How does a small protein hold on to a surface that is part oil and part salt? That was the problem posed by a DUF4160 domain-containing protein from Gammaproteobacteria. Its site combined a helix and neighboring loops, with aliphatic and aromatic side chains lying close to charged ones that are costly to take out of water.

The target sequence was: MAFLVPDFPGWGTDHVDFMLRLPCFTNHIEFPMPTISMFYGIVIYLYFYDDERDKLPHIHAKYQGMDASFSILDGSLLSGEIPPPKARLVQAWIEIRREDLLADWELAVNGQTPFLIDPLR

The starting design, a minibinder of 91 residues, was: GLAEFKAKLRRLRELLDEGDEEAALKVLADLMEDFMELYDELKRRKSPPPSPGSPPPGTPPPPFTEEEMDEAEDEFVEAIDEFLERRRRRS

In silico complex, binder last:
Amino acid sequence: MAFLVPDFPGWGTDHVDFMLRLPCFTNHIEFPMPTISMFYGIVIYLYFYDDERDKLPHIHAKYQGMDASFSILDGSLLSGEIPPPKARLVQAWIEIRREDLLADWELAVNGQTPFLIDPLR
Amino acid sequence: GLAEFKAKLRRLRELLDEGDEEAALKVLADLMEDFMELYDELKRRKSPPPSPGSPPPGTPPPPFTEEEMDEAEDEFVEAIDEFLERRRRRS
Repeated sequence: MAFLVPDFPGWGTDHVDFMLRLPCFTNHIEFPMPTISMFYGIVIYLYFYDDERDKLPHIHAKYQGMDASFSILDGSLLSGEIPPPKARLVQAWIEIRREDLLADWELAVNGQTPFLIDPLR
Repeated sequence: GLAEFKAKLRRLRELLDEGDEEAALKVLADLMEDFMELYDELKRRKSPPPSPGSPPPGTPPPPFTEEEMDEAEDEFVEAIDEFLERRRRRS
């Protein structure tokens, strides 16, 4: 069976579902949105190489299936929504961690893994 | 516990009234840590205890209710709003 899994002869698992026939599989479906912190049921994360490279520094917050983005520079809500009490907690955290968030932003836009930020500092 | 958290909230408000924003930021960071511990205590409570007559669980019940936690969160959010307002005026 030369093609139990098409294009399988001696090749790795990058094609897992074929198998390269769906190129979107091979790059970014598993692309992690690196989580940089978690608190109060909120997940804070970044994207590598965000959609628009000239965007201002920002983070993403996810809470119970809702998603929002916030400016690192001033904490303003940029897009999406999460419940207002949770948004305030994110904004307070940005004030406390702004320098670390900016460092993580620079790592992420350069394709480097951002570090975890301890919410307890 | 919850009483200590509320005492720190009062301290944060006092520092904001005094205009000591550096001290307020430190207390805010402590409050965020304390609130996370309260949040974790409440989450542990969601593990159902054994029925009556069973050995008690090794985890004591939390010292506060979900309603008390919601009230504390509202107070915390109000203090955060005041902190953020003062920051906007400073810039």

Every structure and outcome here was computed, and none was checked by experiment. The binder met the target with its second and third helices, and each trial made one or more swaps in the incumbent, the best design up to that point.

The first trial put isoleucine in place of Met32, arginine in place of Phe76 and isoleucine in place of Leu84. Met32 had nestled among the target's Tyr40, Ala92, Trp93 and Ile96, while Phe76 touched target Leu89 and Leu84 target Glu95. Modelled with the target, this variant seemed a far weaker binder, and it could not be placed reliably. A charge beside Leu89 was a plausible culprit, but the three swaps could not be separated.

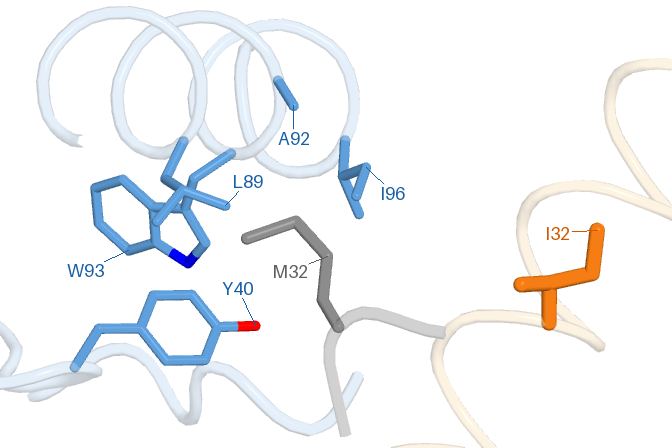
Isoleucine (orange) in place of Met32 (gray), overlaid on the incumbent's pose, with target Tyr40, Leu89, Ala92, Trp93 and Ile96 in blue. In every panel, a dashed line is a polar contact in that particular model; the text goes by what most predictions agree on, which may be fewer bonds.

Next came valine in place of Leu28, which rested on the target's Ala92 and Ile96. The swap was predicted to be highly unfavorable for binding, and no trustworthy arrangement emerged. Valine is a carbon shorter and less comfortable in a helix, so being hydrophobic was apparently not enough here.

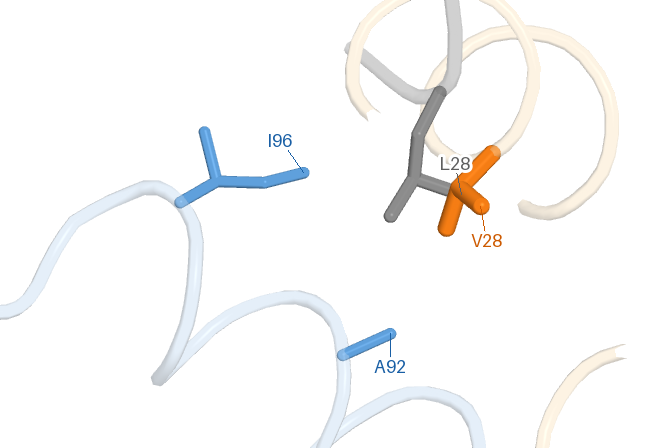
Valine in place of Leu28, with target Ala92 and Ile96.

The third trial put leucine in place of Met32 and phenylalanine in place of Met36, which lay against the target's Phe39, Tyr40, Pro119 and Leu120. Away from the interface, it added arginine in place of Ala3 and alanine in place of Ser51. The variant was predicted to bind better and became the incumbent. Leu32 kept target Trp93 and Ile96 but gave up Ala92 and Tyr40, including a backbone hydrogen bond to the latter. Phe36 met target Phe39, Tyr40 and Pro119, and the binder's Glu73 gained a hydrogen bond to Tyr40. A ring among rings may have helped, though no swap was tested alone.

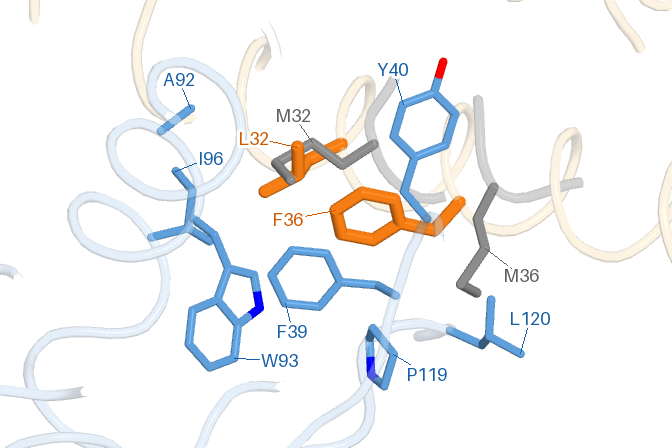
Leucine in place of Met32 and phenylalanine in place of Met36, with target Phe39, Tyr40, Trp93, Ile96 and Pro119.

The binder was then altered by alanine in place of Val77, which touched the target's Pro85 and Arg88, and glutamine in place of Ser91, which had no steady partner. Its computed grip tightened, and both swaps were kept. Ala77 held the same neighbors, while the binder's Glu73 now leaned against target Lys86. Perhaps the smaller side chain let the third helix settle closer.

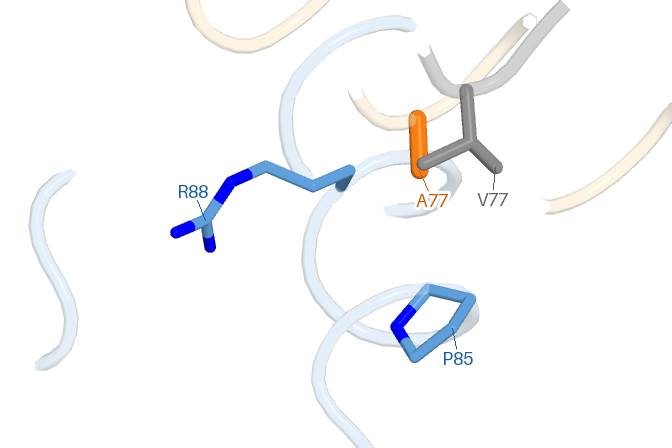
Alanine in place of Val77, with target Pro85 and Arg88.

The fifth trial put arginine in place of Leu25, a second-helix residue that by then lay against the target's Glu95. The variant's predicted binding outperformed the incumbent's, and it took over. Arg25 formed a salt bridge with Glu95, hydrogen-bonded to its backbone and touched target Ile96. Pairing opposite charges probably outweighed the contacts lost between binder Leu32 and Ile96 and between binder Leu84 and Glu95.

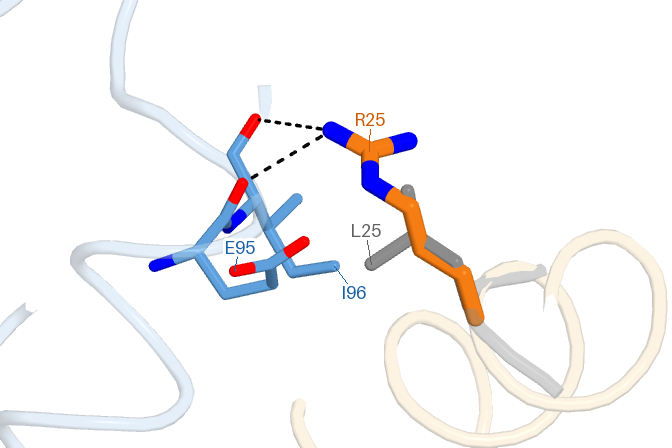
Arginine in place of Leu25, with target Glu95 and Ile96.

Then came glutamate in place of Phe36, which covered the target's Phe39, Tyr40, Pro119 and Leu120, and methionine in place of Leu38, off the interface. In the modelled complex, this variant seemed a weaker binder, and it was dropped. Glu36 reached only Tyr40 and Leu120, and the binder's Glu73 lost its hold on Tyr40, although its Leu28 and Leu32 gained contacts. A carboxylate was probably a poor match for this largely nonpolar patch.

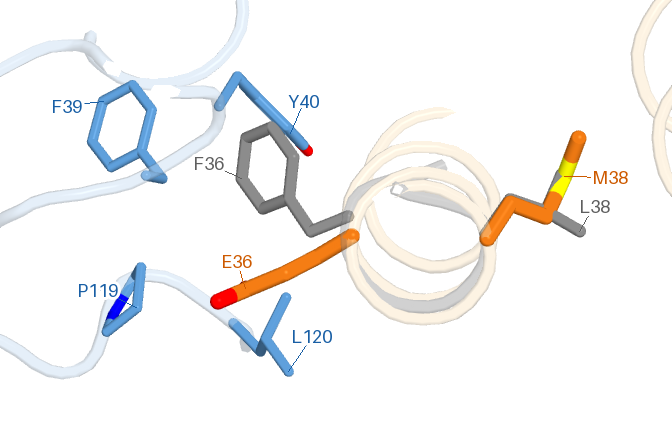
Glutamate in place of Phe36 and methionine in place of Leu38, with target Phe39, Tyr40, Pro119 and Leu120.

The seventh trial put methionine in place of Leu42, aspartate in place of Gly58 and aspartate in place of Glu75. None of the old residues had steadily touched the target. Together the swaps were about neutral for predicted binding, so the incumbent stayed. The new residues also made no lasting contact, which likely explained the indifference, though binder Phe36 slipped off target Leu120.

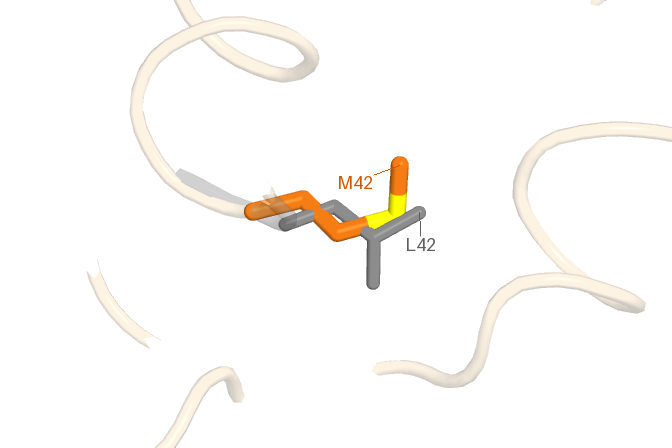
Methionine in place of Leu42, with no target residue near enough to draw.

The eighth put valine in place of Ala29, glutamine in place of Ile80 and glutamine in place of Asp81. Ala29 had touched target Ile96, Ile80 sat among target Arg88, Leu89 and Ala92, and Asp81 formed a salt bridge with that arginine. The variant was expected to bind far worse, and its position on the target was uncertain. Crowding at 29, polarity at 80 or the lost charge at 81 could each have contributed.

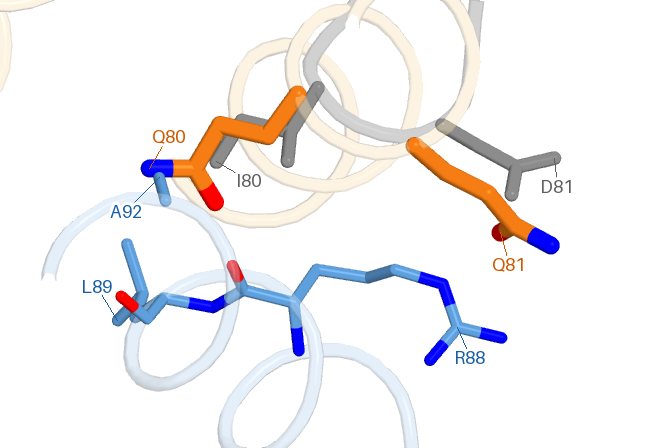
Glutamine in place of both Ile80 and Asp81, overlaid on the incumbent's pose, with target Arg88, Leu89 and Ala92.

The binder next received tryptophan in place of each of Arg25, Phe35 and Phe83, plus valine in place of Ile80. Arg25 and Phe83 had both engaged target Glu95, Phe35 spanned target Tyr40 and Leu89, and Ile80 shared that leucine. The predicted grip loosened drastically, leaving no dependable complex. Three bulky rings may have overfilled the interface, and the swap at 25 also removed a partner for Glu95.

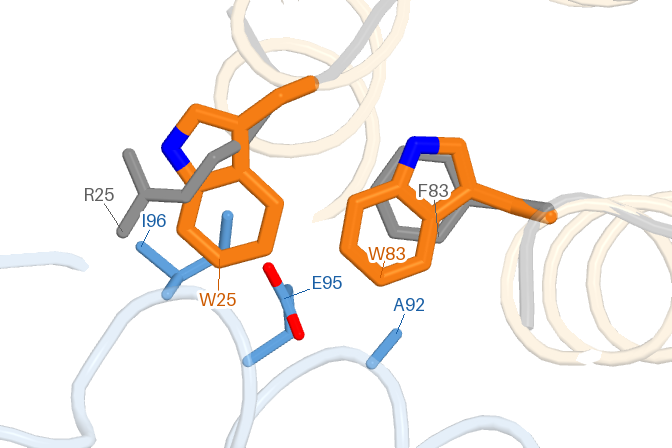
Tryptophan in place of both Arg25 and Phe83, overlaid on the incumbent's pose, with target Ala92, Glu95 and Ile96.

The tenth trial put aspartate in place of Ala29, beside target Ile96, isoleucine in place of Phe36, on the aromatic patch, and leucine in place of Glu73, partner to target Tyr40 and Lys86. Its computed binding fell far short of the incumbent's, with no clear placement. Putting a charge against a hydrophobic residue while stripping one from polar partners may have mismatched both spots.

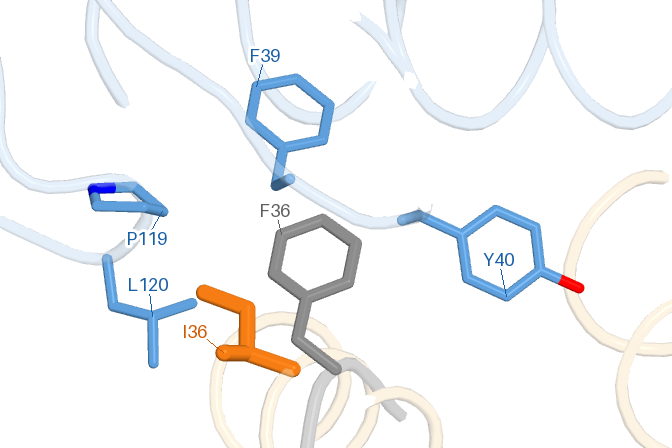
Isoleucine in place of Phe36, overlaid on the incumbent's pose, with target Phe39, Tyr40, Pro119 and Leu120.

The eleventh put valine in place of Glu33, glutamate in place of Asp70 and tyrosine in place of Arg87. Glu33 had rested on target Leu120, Asp70 had no steady contact, and Arg87 paired with target Glu95 but lay near the like charge of target Arg98. Modelled with the target, the variant seemed a stronger binder, and all three swaps were carried forward. Val33 stayed on Leu120, while Glu70 and Tyr87 made no lasting contact. The binder's Leu28 and Leu32 regained target Ile96 and its Leu84 regained Glu95, although Arg25 left Ile96 and Phe36 left Leu120. A nonpolar neighbor for Leu120, relief from repulsion, or both could have accounted for the gain.

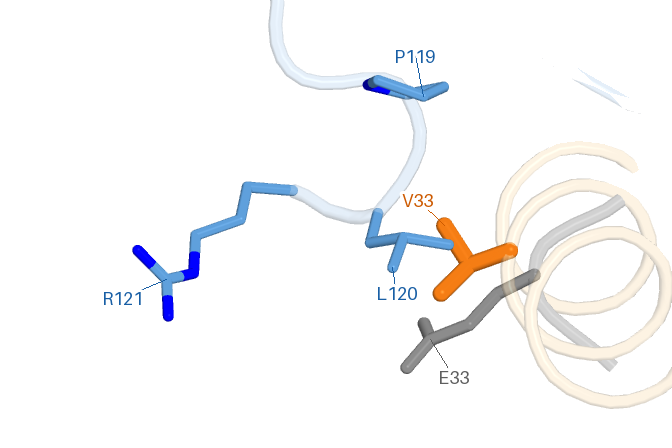
Valine in place of Glu33, with target Pro119, Leu120 and Arg121.

Next came asparagine in place of the binder's Asp74, which only grazed target Pro85, and glutamate in place of Leu84, which lay along target Gln91 and Glu95. The pair was computed to be strongly unfavorable for binding. There was no reliable structure to inspect, but repulsion between the new glutamate and Glu95 was a reasonable suspicion.

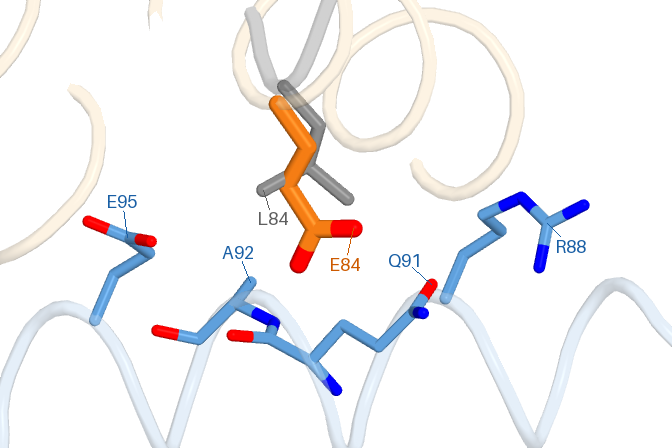
Glutamate in place of Leu84, overlaid on the incumbent's pose, with target Arg88, Gln91, Ala92 and Glu95.

The thirteenth trial put aspartate in place of Val33, leucine in place of Phe35 and threonine in place of Ile80. Between them, the old residues had covered the target's Leu120, Tyr40, Arg88, Leu89 and Ala92. The variant was predicted to bind far worse and found no convincing seat. Each swap reduced nonpolar surface, which may have left too little to cover the site.

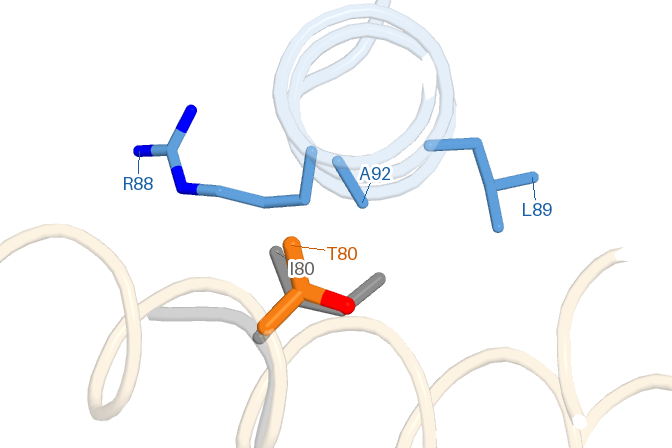
Threonine in place of Ile80, overlaid on the incumbent's pose, with target Arg88, Leu89 and Ala92.

The binder was then given arginine in place of Glu37, leucine in place of Tyr39 and proline in place of Asp81. The old residues had, respectively, brushed target Leu120, pressed on target Tyr40 and paired with target Arg88. The modelled grip slackened greatly, and the contacts could no longer be read. Proline could not keep the salt bridge and may have disrupted the third helix, though its share of the loss was unknown.

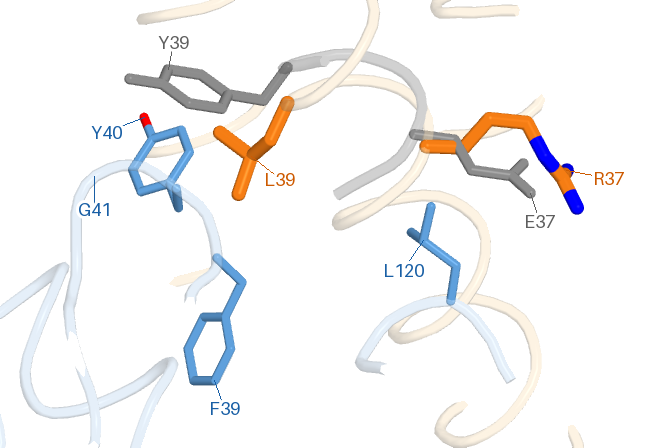
Leucine in place of Tyr39 and arginine in place of Glu37, overlaid on the incumbent's pose, with target Phe39, Tyr40, Gly41 and Leu120.

The fifteenth trial put valine in place of Ala29, against target Ile96, isoleucine in place of Phe36, against target Phe39, Tyr40 and Pro119, and aspartate in place of Glu37, at the fringe. Its predicted binding badly underperformed the incumbent's, and no definite complex formed. The swaps looked mild, but two beta-branched residues and an aspartate could have strained the second helix or spoiled its fit.

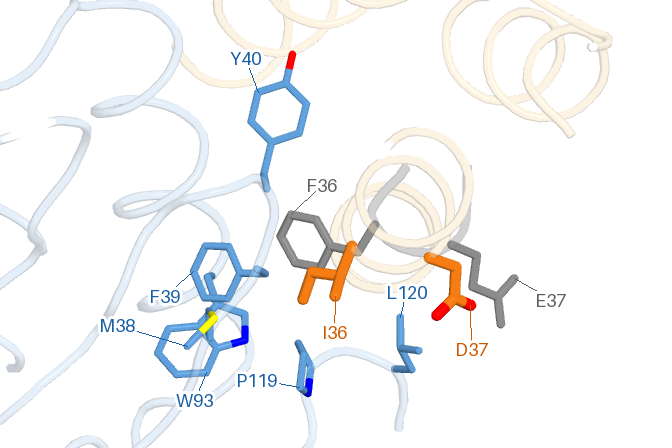
Isoleucine in place of Phe36 and aspartate in place of Glu37, overlaid on the incumbent's pose, with target Phe39, Tyr40, Trp93, Pro119 and Leu120.

The sixteenth put leucine in place of Val33, tryptophan in place of Glu73, proline in place of Phe76 and isoleucine in place of Leu84. Glu73 had engaged the target's Tyr40, Pro85 and Lys86, and the others touched its Leu120, Leu89, Gln91 and Glu95. In the model this variant seemed a far weaker binder, with no credible placement. Losing Glu73's polar bonds and putting proline within a helix were both plausible causes.

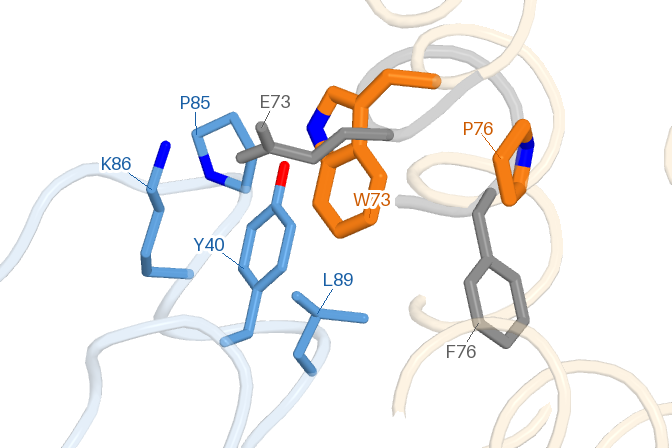
Tryptophan in place of Glu73 and proline in place of Phe76, overlaid on the incumbent's pose, with target Tyr40, Pro85, Lys86 and Leu89.

The best design was therefore the one from the eleventh trial, which also carried the swaps of the third, fourth and fifth. Its interface was modelled with confidence, and it was predicted to bind far better than the start.

Its sequence was: GLREFKAKLRRLRELLDEGDEEAARKVLADLLVDFFELYDELKRRKSPPPAPGSPPPGTPPPPFTEEEMEEAEDEFAEAIDEFLERYRRRQ

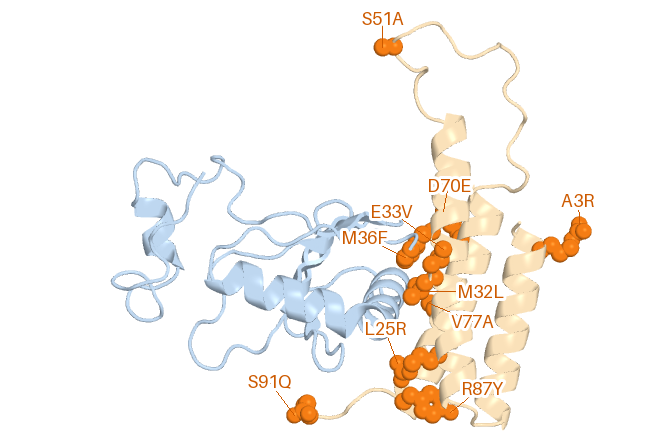
The whole final complex, with the target pale blue, the binder pale orange and the side chains changed from the start as orange spheres.

So what did this target want? The predictions favored a closely fitted nonpolar center. The binder's Leu28, Ala29 and Leu32 covered the target's Ala92, Trp93 and Ile96, while its Phe35, Phe76 and Ile80 surrounded target Leu89. Binder Phe36 and Tyr39 brought rings to target Tyr40, Val33 met target Leu120, a small Ala77 sat by target Pro85, and Phe83 and Leu84 lay along target Glu95. Around that center, the predictions favored complementary charges: binder Arg25 for target Glu95, Glu73 for target Lys86, with a hydrogen bond to Tyr40, and Asp81 for target Arg88.

Only the preferences for arginine at 25 and leucine at 28 rested on single swaps. More tentatively, the grouped swaps argued against acids at 29, 33, 36 or 84, polar residues at 80, added bulk where the fit was already close, and proline in the binding helices.